# Fitting an antibody Fv to the N-terminal domain of RimO

A phenylalanine on a loop marks one edge of this binding site, beside a helical surface where hydrophobic side chains lie among charged ones. The target is the MTTase N-terminal domain of ribosomal protein uS12 methylthiotransferase RimO from Crocosphaera subtropica, and the binder is an antibody Fv. All structures and outcomes here are computed, and none has been tested by experiment.

Target sequence: PTISVSHLGCEKNRIDSEHMLGILAQQGYSIDANEELADYVIVNTCSFIQEAREESVRTLVELAEANKKIIISGCMAQHFQEQLLEELPEAVALVGTGDYQKIAEVIQRVET

Starting Fv: VH: QVQLQESGPGLVKPSETLSLTCTVSGFSIRRSLWHWVRQAPGKGLEWLGVIEHSGNTLYNTPFTSRLTISVDTSKNQFSLKLSSVTAADTAVYYCAREDVFTLLHWGQGTLVTVSS VL: EIVLTQSPDFQSVTPKEKVTITCRASQSVVLMLHWYQQKPDQSPKLLIKHISKLESGIPSRFSGSGSGTDFTLTINSLEAEDAATYYCQQNFSLSATFGQGTKLEIK

The two are predicted to dock like this:
């Protein structure tokens, strides 16, 4: 399957996104910058910068309207975990701020 | 069951500092976002500010010079201090938990009267 | 700052009738528009989240609709217990804001 990552917010989130992409590449996943072509879109959120919150909401809603399968990571996943899955059915998984190393396991679980 | 309870003095003298604490039970303050909202008698709801567990805050603009919100994660509490109060600060003060962009859980509110 | 303007400020209503309350935002709030009910001497209670999703435990006579900047709360068959003040609220920005409120009274 093809994976795209939307990096939102701060430098730490960019570094964490690169780490997740490296893990996925080692596991044989295809990485594509074009979200329209990806099977899954990882949205790596940054929760407490006002502009990043607004951008995260817009990105999540746009992807949901396009019926993309969304994996939400970062601070929103950490703060709103269980409620977020209920409110956004297109979100197929969450990865908290301490769990980026588990991204390949998470995608495998979703695909089965 | 998530419960929030405001506590603090109900009467504050003008020019002094209003101080309230919200005690959270049934849920860890290390998650969610935590808000203060007030309501003057007969008036609408007025948002004051928000805090998250590491201490980051955002305040409603008119209050930035007088308002401090803080969190004590070891006690599962967050607090409000409003300095230099006047009669215009008389209101019911509510604490609230934000989950997925809604203020889902609210305290019962506590009336604070600013009077000589 | 995002400003929310409700209409009407006050409405006197007969039981069993349909009630419509509107909220207009000064800019798009995407899906982050919510409705709260506040009865006298009580804290606000979430009724409808994300424009149209009914909160658990809220009667189905309440519904929400709208998009962009124009939103509506509807009570399809008013009950006496629905006498309250209703607020719209946005939390798209971290600086939450409320509408000024709409008070419903029973005739």
């Amino acid at each position: 399957p093809t994976i795209s990552v939307s990096h939102l917010g701060c430098e730490k989130n960019r570094i964490d996104s690169e780490h997740m992409l490296g893990i996925l590449a080692q596991q044989g996943y295809s990485i594509d910058a074009n979200e329209e072509l990806a099977d899954y879109v990882i949205v790596n959120t940054c929760s407490f910068i006002q502009e990043a919150r607004e951008e995260s909401v817009r990105t999540l809603v746009e992807l949901a309207e396009a019926n993309k399968k969304i994996i939400i990571s970062g601070c929103m996943a950490q703060h709103f975990q269980e409620q977020l899955l209920e409110e956004l059915p297109e979100a197929v998984a969450l990865v908290g701020t301490g769990d980026y190393q588990k991204i390949a396991e998470v995608i495998q679980r979703v695909e089965t | 069951q998530v419960q929030l309870q405001e506590s603090g003095p109900g009467l504050v003298k003008p020019s002094e500092t209003l101080s309230l604490t919200c005690t959270v039970s049934g849920f860890s303050i290390r998650r969610s976002l935590w808000h203060w909202v007030r309501q003057a008698p007969g008036k609408g709801l007025e948002w004051l500010g928000v805090i998250e567990h590491s201490g980051n805050t955002l305040y409603n603009t008119p209050f930035t010079s007088r308002l401090t919100i803080s969190v004590d994660t070891s006690k599962n509490q967050f607090s409000l201090k409003l300095s230099s109060v006047t009669a215009a600060d008389t209101a019911v003060y509510y604490c609230a938990r934000e989950d997925v962009f809604t203020l889902l859980h609210w305290g019962q509110g506590t009336l604070v009267t600013v009077s000589s | 700052e995002i400003v929310l303007t409700q209409s009407p400020d006050f409405q006197s209503v007969t039981p069993k009738e349909k009630v419509t309350i509107t909220c207009r935002a000064s800019q798009s709030v995407v899906l982050m528009l919510h409705w709260y009910q506040q009865k006298p001497d009580q804290s606000p209670k979430l009724l409808i989240k994300h424009i149209s999703k009914l909160e658990s435990g809220i009667p189905s006579r309440f519904s929400g609709s709208g998009s962009g900047t124009d939103f509506t709360l509807t009570i399809n068959s008013l009950e006496a217990e629905d006498a309250a003040t209703y607020y719209c609220q946005q939390n798209f920005s971290l600086s939450a804001t409320f509408g000024q409120g709409t008070k419903l009274e029973i005739k």

Numbering runs sequentially along each chain and follows no antibody scheme. In the starting model, heavy-chain L33, V50, E52 and N56 gather around the loop phenylalanine, target F48. CDR-H3 lies against the helices, where heavy-chain E98 forms a salt bridge with target R53, and the light chain reaches from target Q50 to E87. Each step alters the best design so far, called the parent.

## Step 1. Heavy-chain D99S and V100P

In CDR-H3, D99 rests against target Q83, while V100 touches target F80, Q83, L84 and E87. Changing them to serine and proline is predicted to be helpful, and this variant becomes the parent.

S99 only grazes the target, P100 keeps the contacts with F80, Q83 and L84, and heavy-chain F101 now reaches target L84. Proline may steady the loop, and serine removes a negative charge from the vicinity of target E87, but neither change can be credited alone.

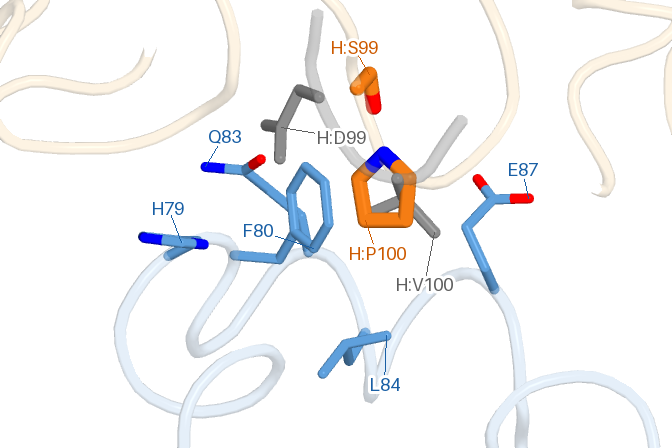
Heavy-chain D99S and V100P, with old side chains in gray, new ones in orange, and target H79, F80, Q83, L84 and E87 in blue. Only one of the repeated predictions is pictured each time, with dashes for its possible hydrogen bonds; a bond that most other predictions lack is treated as absent in the text.

## Step 2. Heavy-chain F101L

Leucine replaces the CDR-H3 ring that lies against target R53, V57, M76 and L84. The variant is about level by the score, so the parent stays.

L101 touches target M76 and F80. New contacts elsewhere, including heavy-chain L58 with target Q50, may offset its shorter reach in this background.

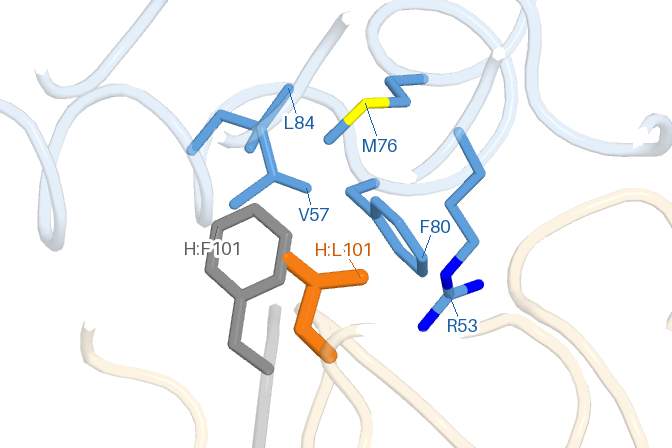
Heavy-chain F101L beside target R53, V57, M76, F80 and L84.

## Step 3. Heavy-chain P100R

P100, nestled against target F80, Q83 and L84, becomes arginine. The result is a far poorer predicted binder and is dropped.

The complex cannot be modelled reliably, so no contacts explain the loss. A long, charged side chain plausibly suits this largely hydrophobic patch less well than compact proline or valine.

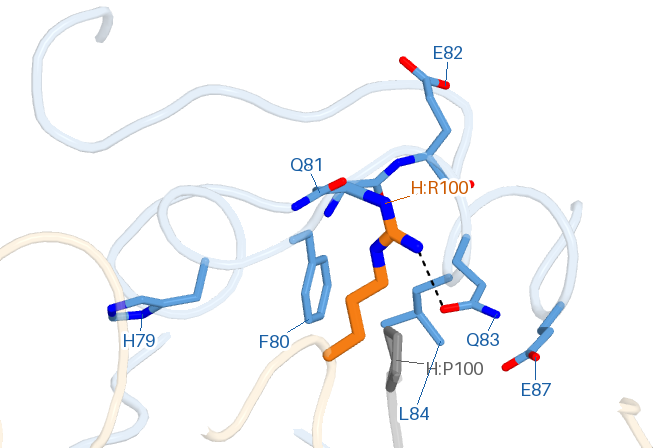
Heavy-chain P100R with nearby target residues, including F80, Q83, L84 and E87.

## Step 4. Heavy-chain R31Y

In CDR-H1, R31 leans on target Q81. With tyrosine in its place, the design is slightly superior by the score and becomes the parent.

Y31 touches the same glutamine. Across the interface, light-chain L94 and S95 gain backbone hydrogen bonds to target Q50, while light-chain S93 loses contact with it. The small gain may reflect a subtle settling of the whole Fv.

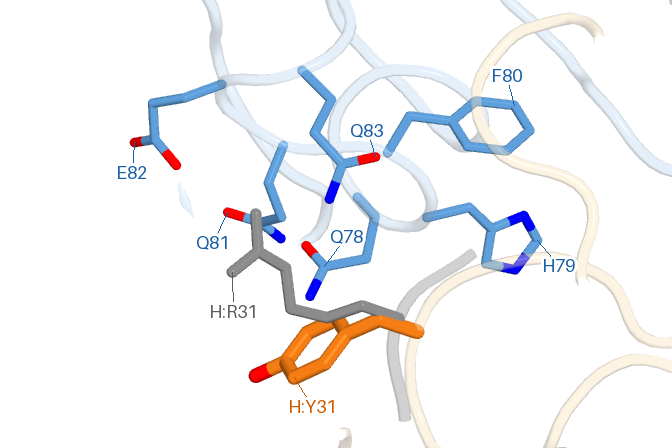
Heavy-chain R31Y alongside target Q78 through Q83.

## Step 5. Light-chain V30L

V30 in CDR-L1 contacts target V61. Lengthening it to leucine leaves predicted binding much the same, and valine is retained.

L30 meets target V57 and R58 instead, while light-chain F92 and L94 lose contacts with target R53. The change seems to redistribute packing without strengthening it.

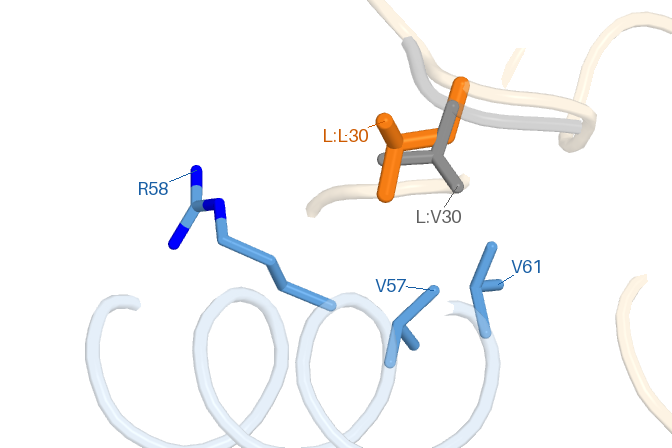
Light-chain V30L near target V57, R58 and V61.

## Step 6. Heavy-chain L58D and light-chain S95R

Both positions face target Q50: heavy-chain L58 in CDR-H2 rests against it, and light-chain S95 in CDR-L3 hydrogen-bonds to it. The charged replacements are together predicted to be harmless, but the parent stands.

D58 merely brushes target F48, as R95 does Q50. Heavy-chain L33, V50 and E52 lose their packing with F48, while CDR-H3 gains contacts with target R53, F80 and E87. These shifts may cancel.

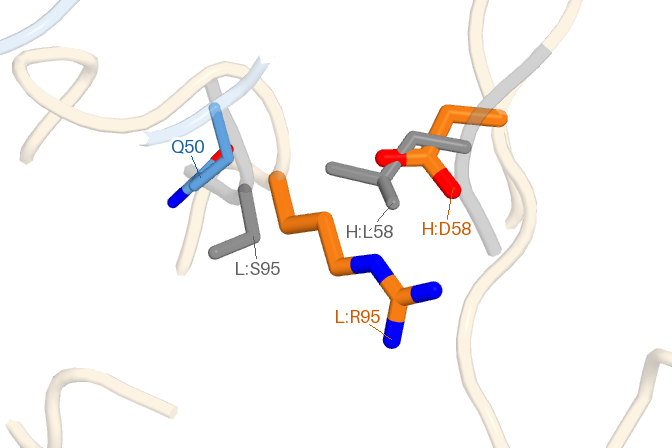
Heavy-chain L58D and light-chain S95R around target Q50.

## Step 7. Light-chain N91G

N91 in CDR-L3 hydrogen-bonds to target R53 through its backbone. Glycine here is predicted to be neutral and is not adopted.

The bond survives, as expected for an interaction that needs no side chain. This probably explains why the asparagine is dispensable.

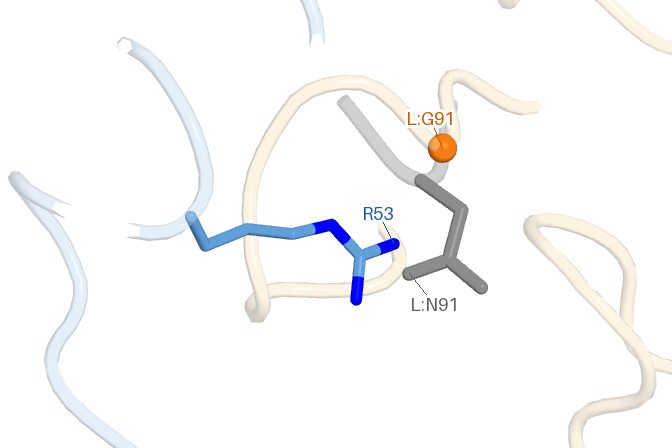
Light-chain N91G next to target R53.

## Step 8. Heavy-chain R97Q

At the base of CDR-H3, R97 forms a hydrogen bond with target Q83. The glutamine variant is a comparable predicted binder, so arginine remains.

Q97 scarcely reaches Q83, but heavy-chain F27 now lies against that residue. Either the hydrogen bond contributes little or the new packing compensates.

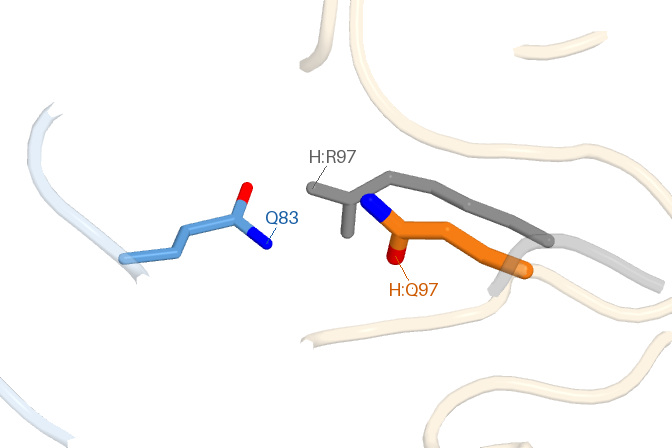
Heavy-chain R97Q next to target Q83.

## Step 9. Heavy-chain N56I

N56 in CDR-H2, part of the cluster around target F48, becomes isoleucine. This design is predicted to bind more weakly and is set aside.

I56 touches both F48 and target I49. However, heavy-chain L33, V50 and E52 all lose F48, with L33 and E52 moving onto I49. The branched, hydrophobic side chain appears to disturb the shared seat for the ring. Step 6 loses the same contacts without penalty, so this is at most a partial explanation.

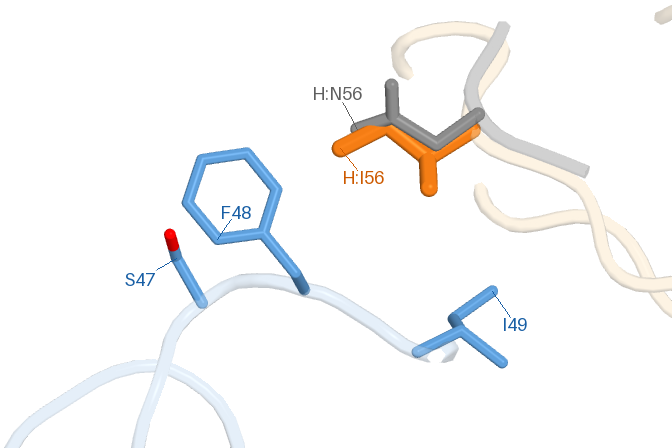
Heavy-chain N56I beside target S47, F48 and I49.

## Step 10. Light-chain H50K

H50 in CDR-L2 hydrogen-bonds to target E87. With lysine substituted, the Fv is predicted to bind more tightly, and it becomes the parent.

K50 forms a salt bridge with E87 and a hydrogen bond to its backbone. Histidine is mostly uncharged at neutral pH, whereas lysine carries a positive charge on a flexible arm, which likely makes it the better partner for glutamate.

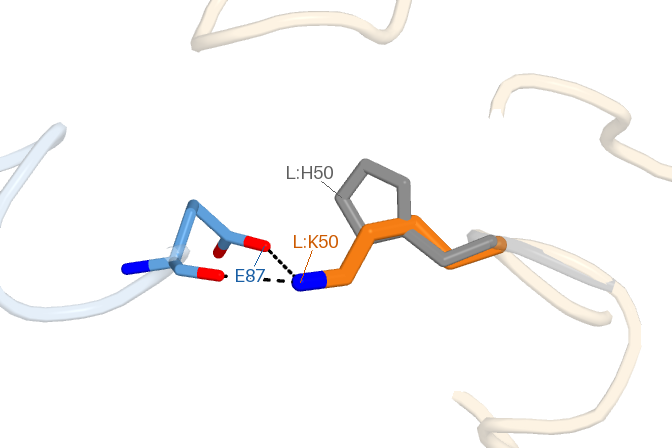
Light-chain H50K with target E87.

## Step 11. Light-chain K49R

The adjacent framework residue, K49, also makes a salt bridge with target E87. Exchanging it for arginine makes little difference by the score, and the parent keeps lysine.

R49 preserves the bridge and adds packing against E87, while heavy-chain S99 loses a hydrogen bond to target Q83. Either cation seems able to serve here.

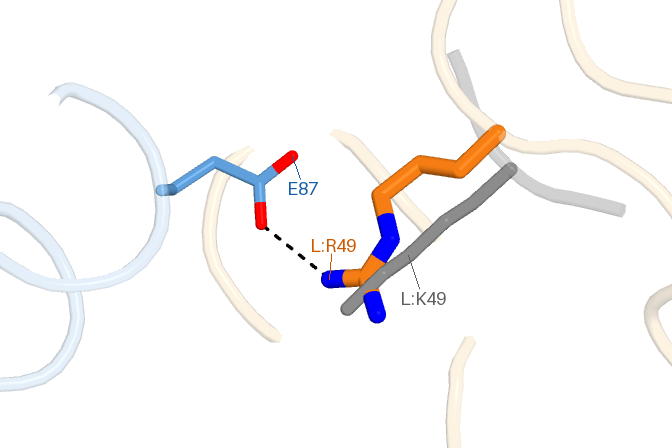
Light-chain K49R with target E87.

## Step 12. Light-chain L94Y

L94 in CDR-L3 contacts target F48, I49, Q50 and R53, and its backbone hydrogen-bonds to Q50. Tyrosine is predicted to be harmless, though it is not carried forward.

Y94 keeps all these interactions, with mixed gains and losses elsewhere. The larger ring finds no new partner, which may be why it brings no benefit.

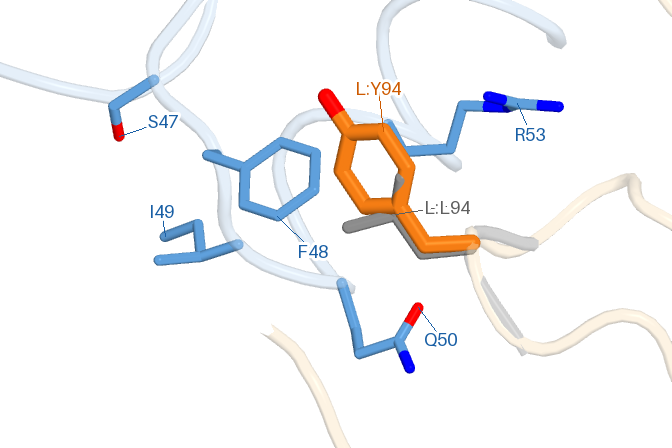
Light-chain L94Y among target S47, F48, I49, Q50 and R53.

## Step 13. Heavy-chain T102S and light-chain N91G

Heavy-chain T102 in CDR-H3 has no lasting contact with the target, and light-chain N91 holds target R53 by its backbone. Trimming both gives an equivalent predicted binder, leaving the parent unchanged.

S102 likewise stays out of steady contact, and G91 retains the backbone bond. Apparently neither change removes atoms that the interface depends on.

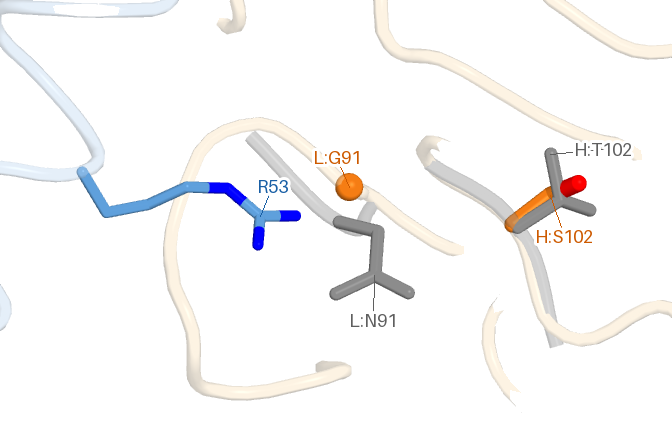
Heavy-chain T102S and light-chain N91G, shown with target R53.

## Step 14. Light-chain V30M

In the current parent, V30 touches target R58 and V61. Predicted binding holds steady with methionine, so valine stays.

M30 meets the same residues. Together with step 5, this suggests that the position accepts several hydrophobic shapes without rewarding extra length.

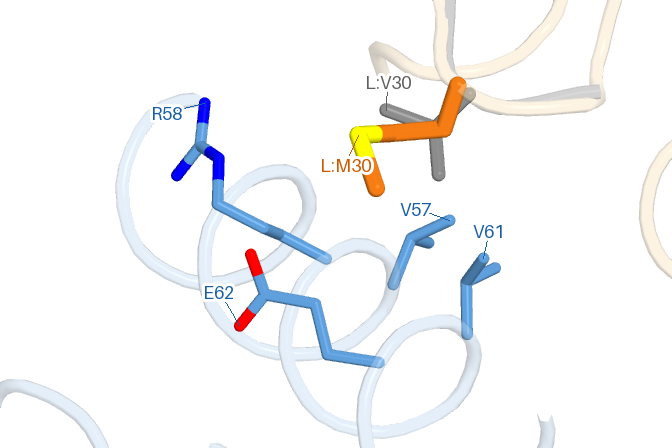
Light-chain V30M near target V57, R58, V61 and E62.

## Step 15. Heavy-chain L58A

L58 now makes only glancing contact with target F48 and Q50. Cutting it back to alanine is predicted to be neutral, and the parent is kept.

A58 still skims F48. As in step 6, the leucine can go at no evident cost, consistent with a position on the rim of the interface.

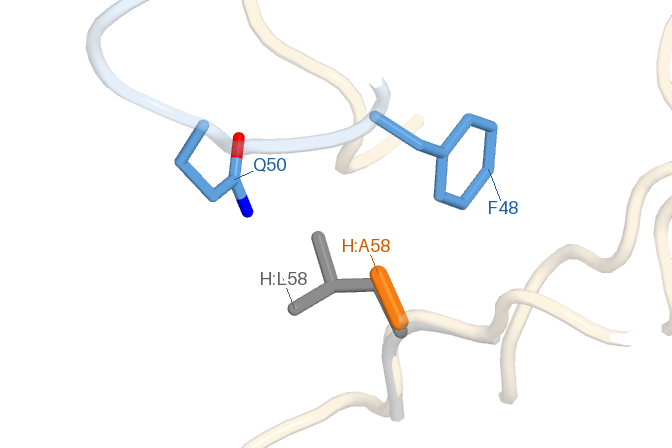
Heavy-chain L58A near target F48 and Q50.

## Step 16. Heavy-chain Y31R

Y31, which rests on target Q81, returns to the starting arginine. The two designs are about equal by the score, and tyrosine remains in the parent.

R31 keeps the Q81 contact and adds a salt bridge with target E82. Such bridges often yield little when water competes for both charges. The tie also suggests that the slight preference for tyrosine in step 4 is marginal or depends on the background.

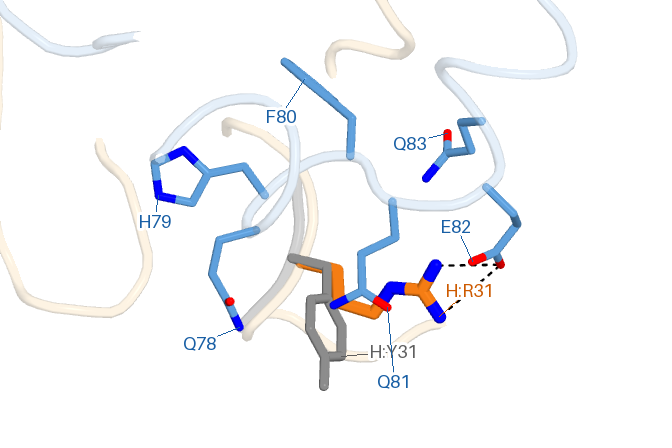
Heavy-chain Y31R alongside target Q78 through Q83.

## Step 17. Heavy-chain F101Y

F101 sits against target R53, V57, M76 and L84, and tyrosine adds just a hydroxyl to its ring. The change is predicted to be harmful and is discarded.

Y101 retains R53, V57 and M76 but loses L84, and light-chain F92 parts from target R58. A polar hydroxyl is probably hard to accommodate in these mostly hydrophobic surroundings.

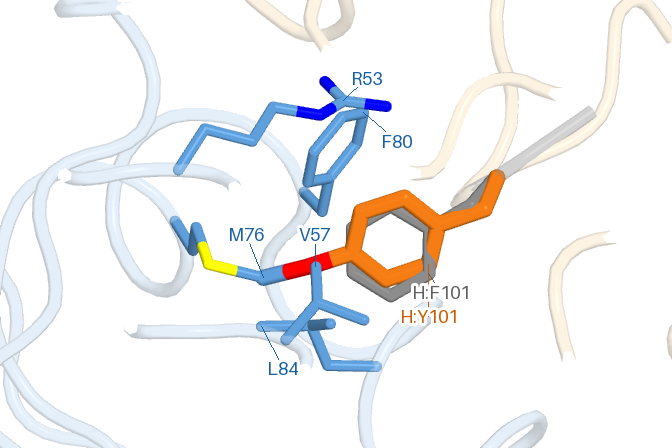
Heavy-chain F101Y among target R53, V57, M76, F80 and L84.

## Step 18. Heavy-chain F101L

Leucine again replaces the ring that touches target R53, V57, M76 and L84, now in a parent carrying heavy-chain Y31 and light-chain K50. This time the variant is inferior by the score, and phenylalanine stays.

L101 reaches only V57 and M76, so it may underfill the space. The same change is neutral in step 2, where other contacts may compensate, although the contacts do not fully explain the difference. Tolerance in one background need not carry over to another.

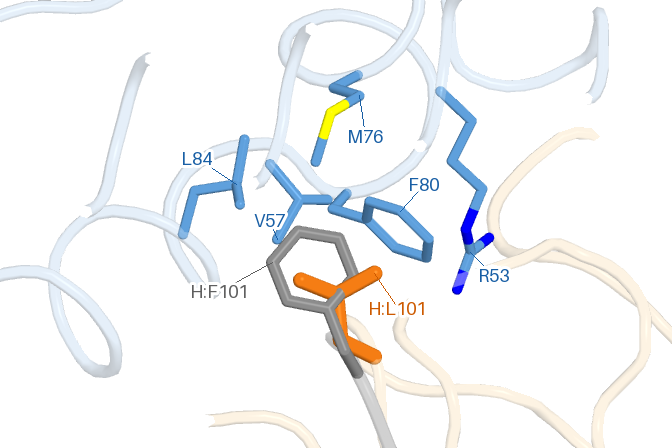
Heavy-chain F101L among target R53, V57, M76, F80 and L84.

## The resulting design

The best design overall comes from step 10 and carries heavy-chain R31Y, D99S and V100P with light-chain H50K. It is a far better predicted binder than the starting Fv, although confidence in its modelled interface is only moderate.

Final Fv: VH: QVQLQESGPGLVKPSETLSLTCTVSGFSIRYSLWHWVRQAPGKGLEWLGVIEHSGNTLYNTPFTSRLTISVDTSKNQFSLKLSSVTAADTAVYYCARESPFTLLHWGQGTLVTVSS VL: EIVLTQSPDFQSVTPKEKVTITCRASQSVVLMLHWYQQKPDQSPKLLIKKISKLESGIPSRFSGSGSGTDFTLTINSLEAEDAATYYCQQNFSLSATFGQGTKLEIK

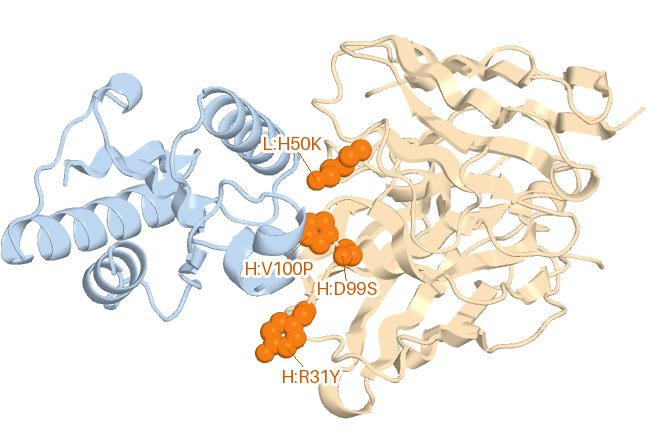
The whole final complex, with the target in pale blue, the binder in pale orange, and side chains that differ from the start as orange spheres.

## What this target wants from a binder

The predictions favor a close hydrophobic fit between CDR-H3 and target V57, M76, F80 and L84. That means phenylalanine at heavy-chain 101, preceded by serine and proline at 99 and 100, whose benefit is seen only as a pair. At target E87 they favor positive charge, with lysine at light-chain 50 and either lysine or arginine at 49.

In the favored model, heavy-chain L33, V50, E52 and N56 cradle target F48, while heavy-chain E98 and the CDR-L3 backbone hold target R53. Heavy-chain 31, 58, 97 and 102 and light-chain 30, 91, 94 and 95 accept the alternatives tried with little predicted effect.

The changes to avoid, by these predictions, all lie in the heavy chain: isoleucine at 56, tyrosine or, less consistently, leucine at 101, and above all arginine at 100.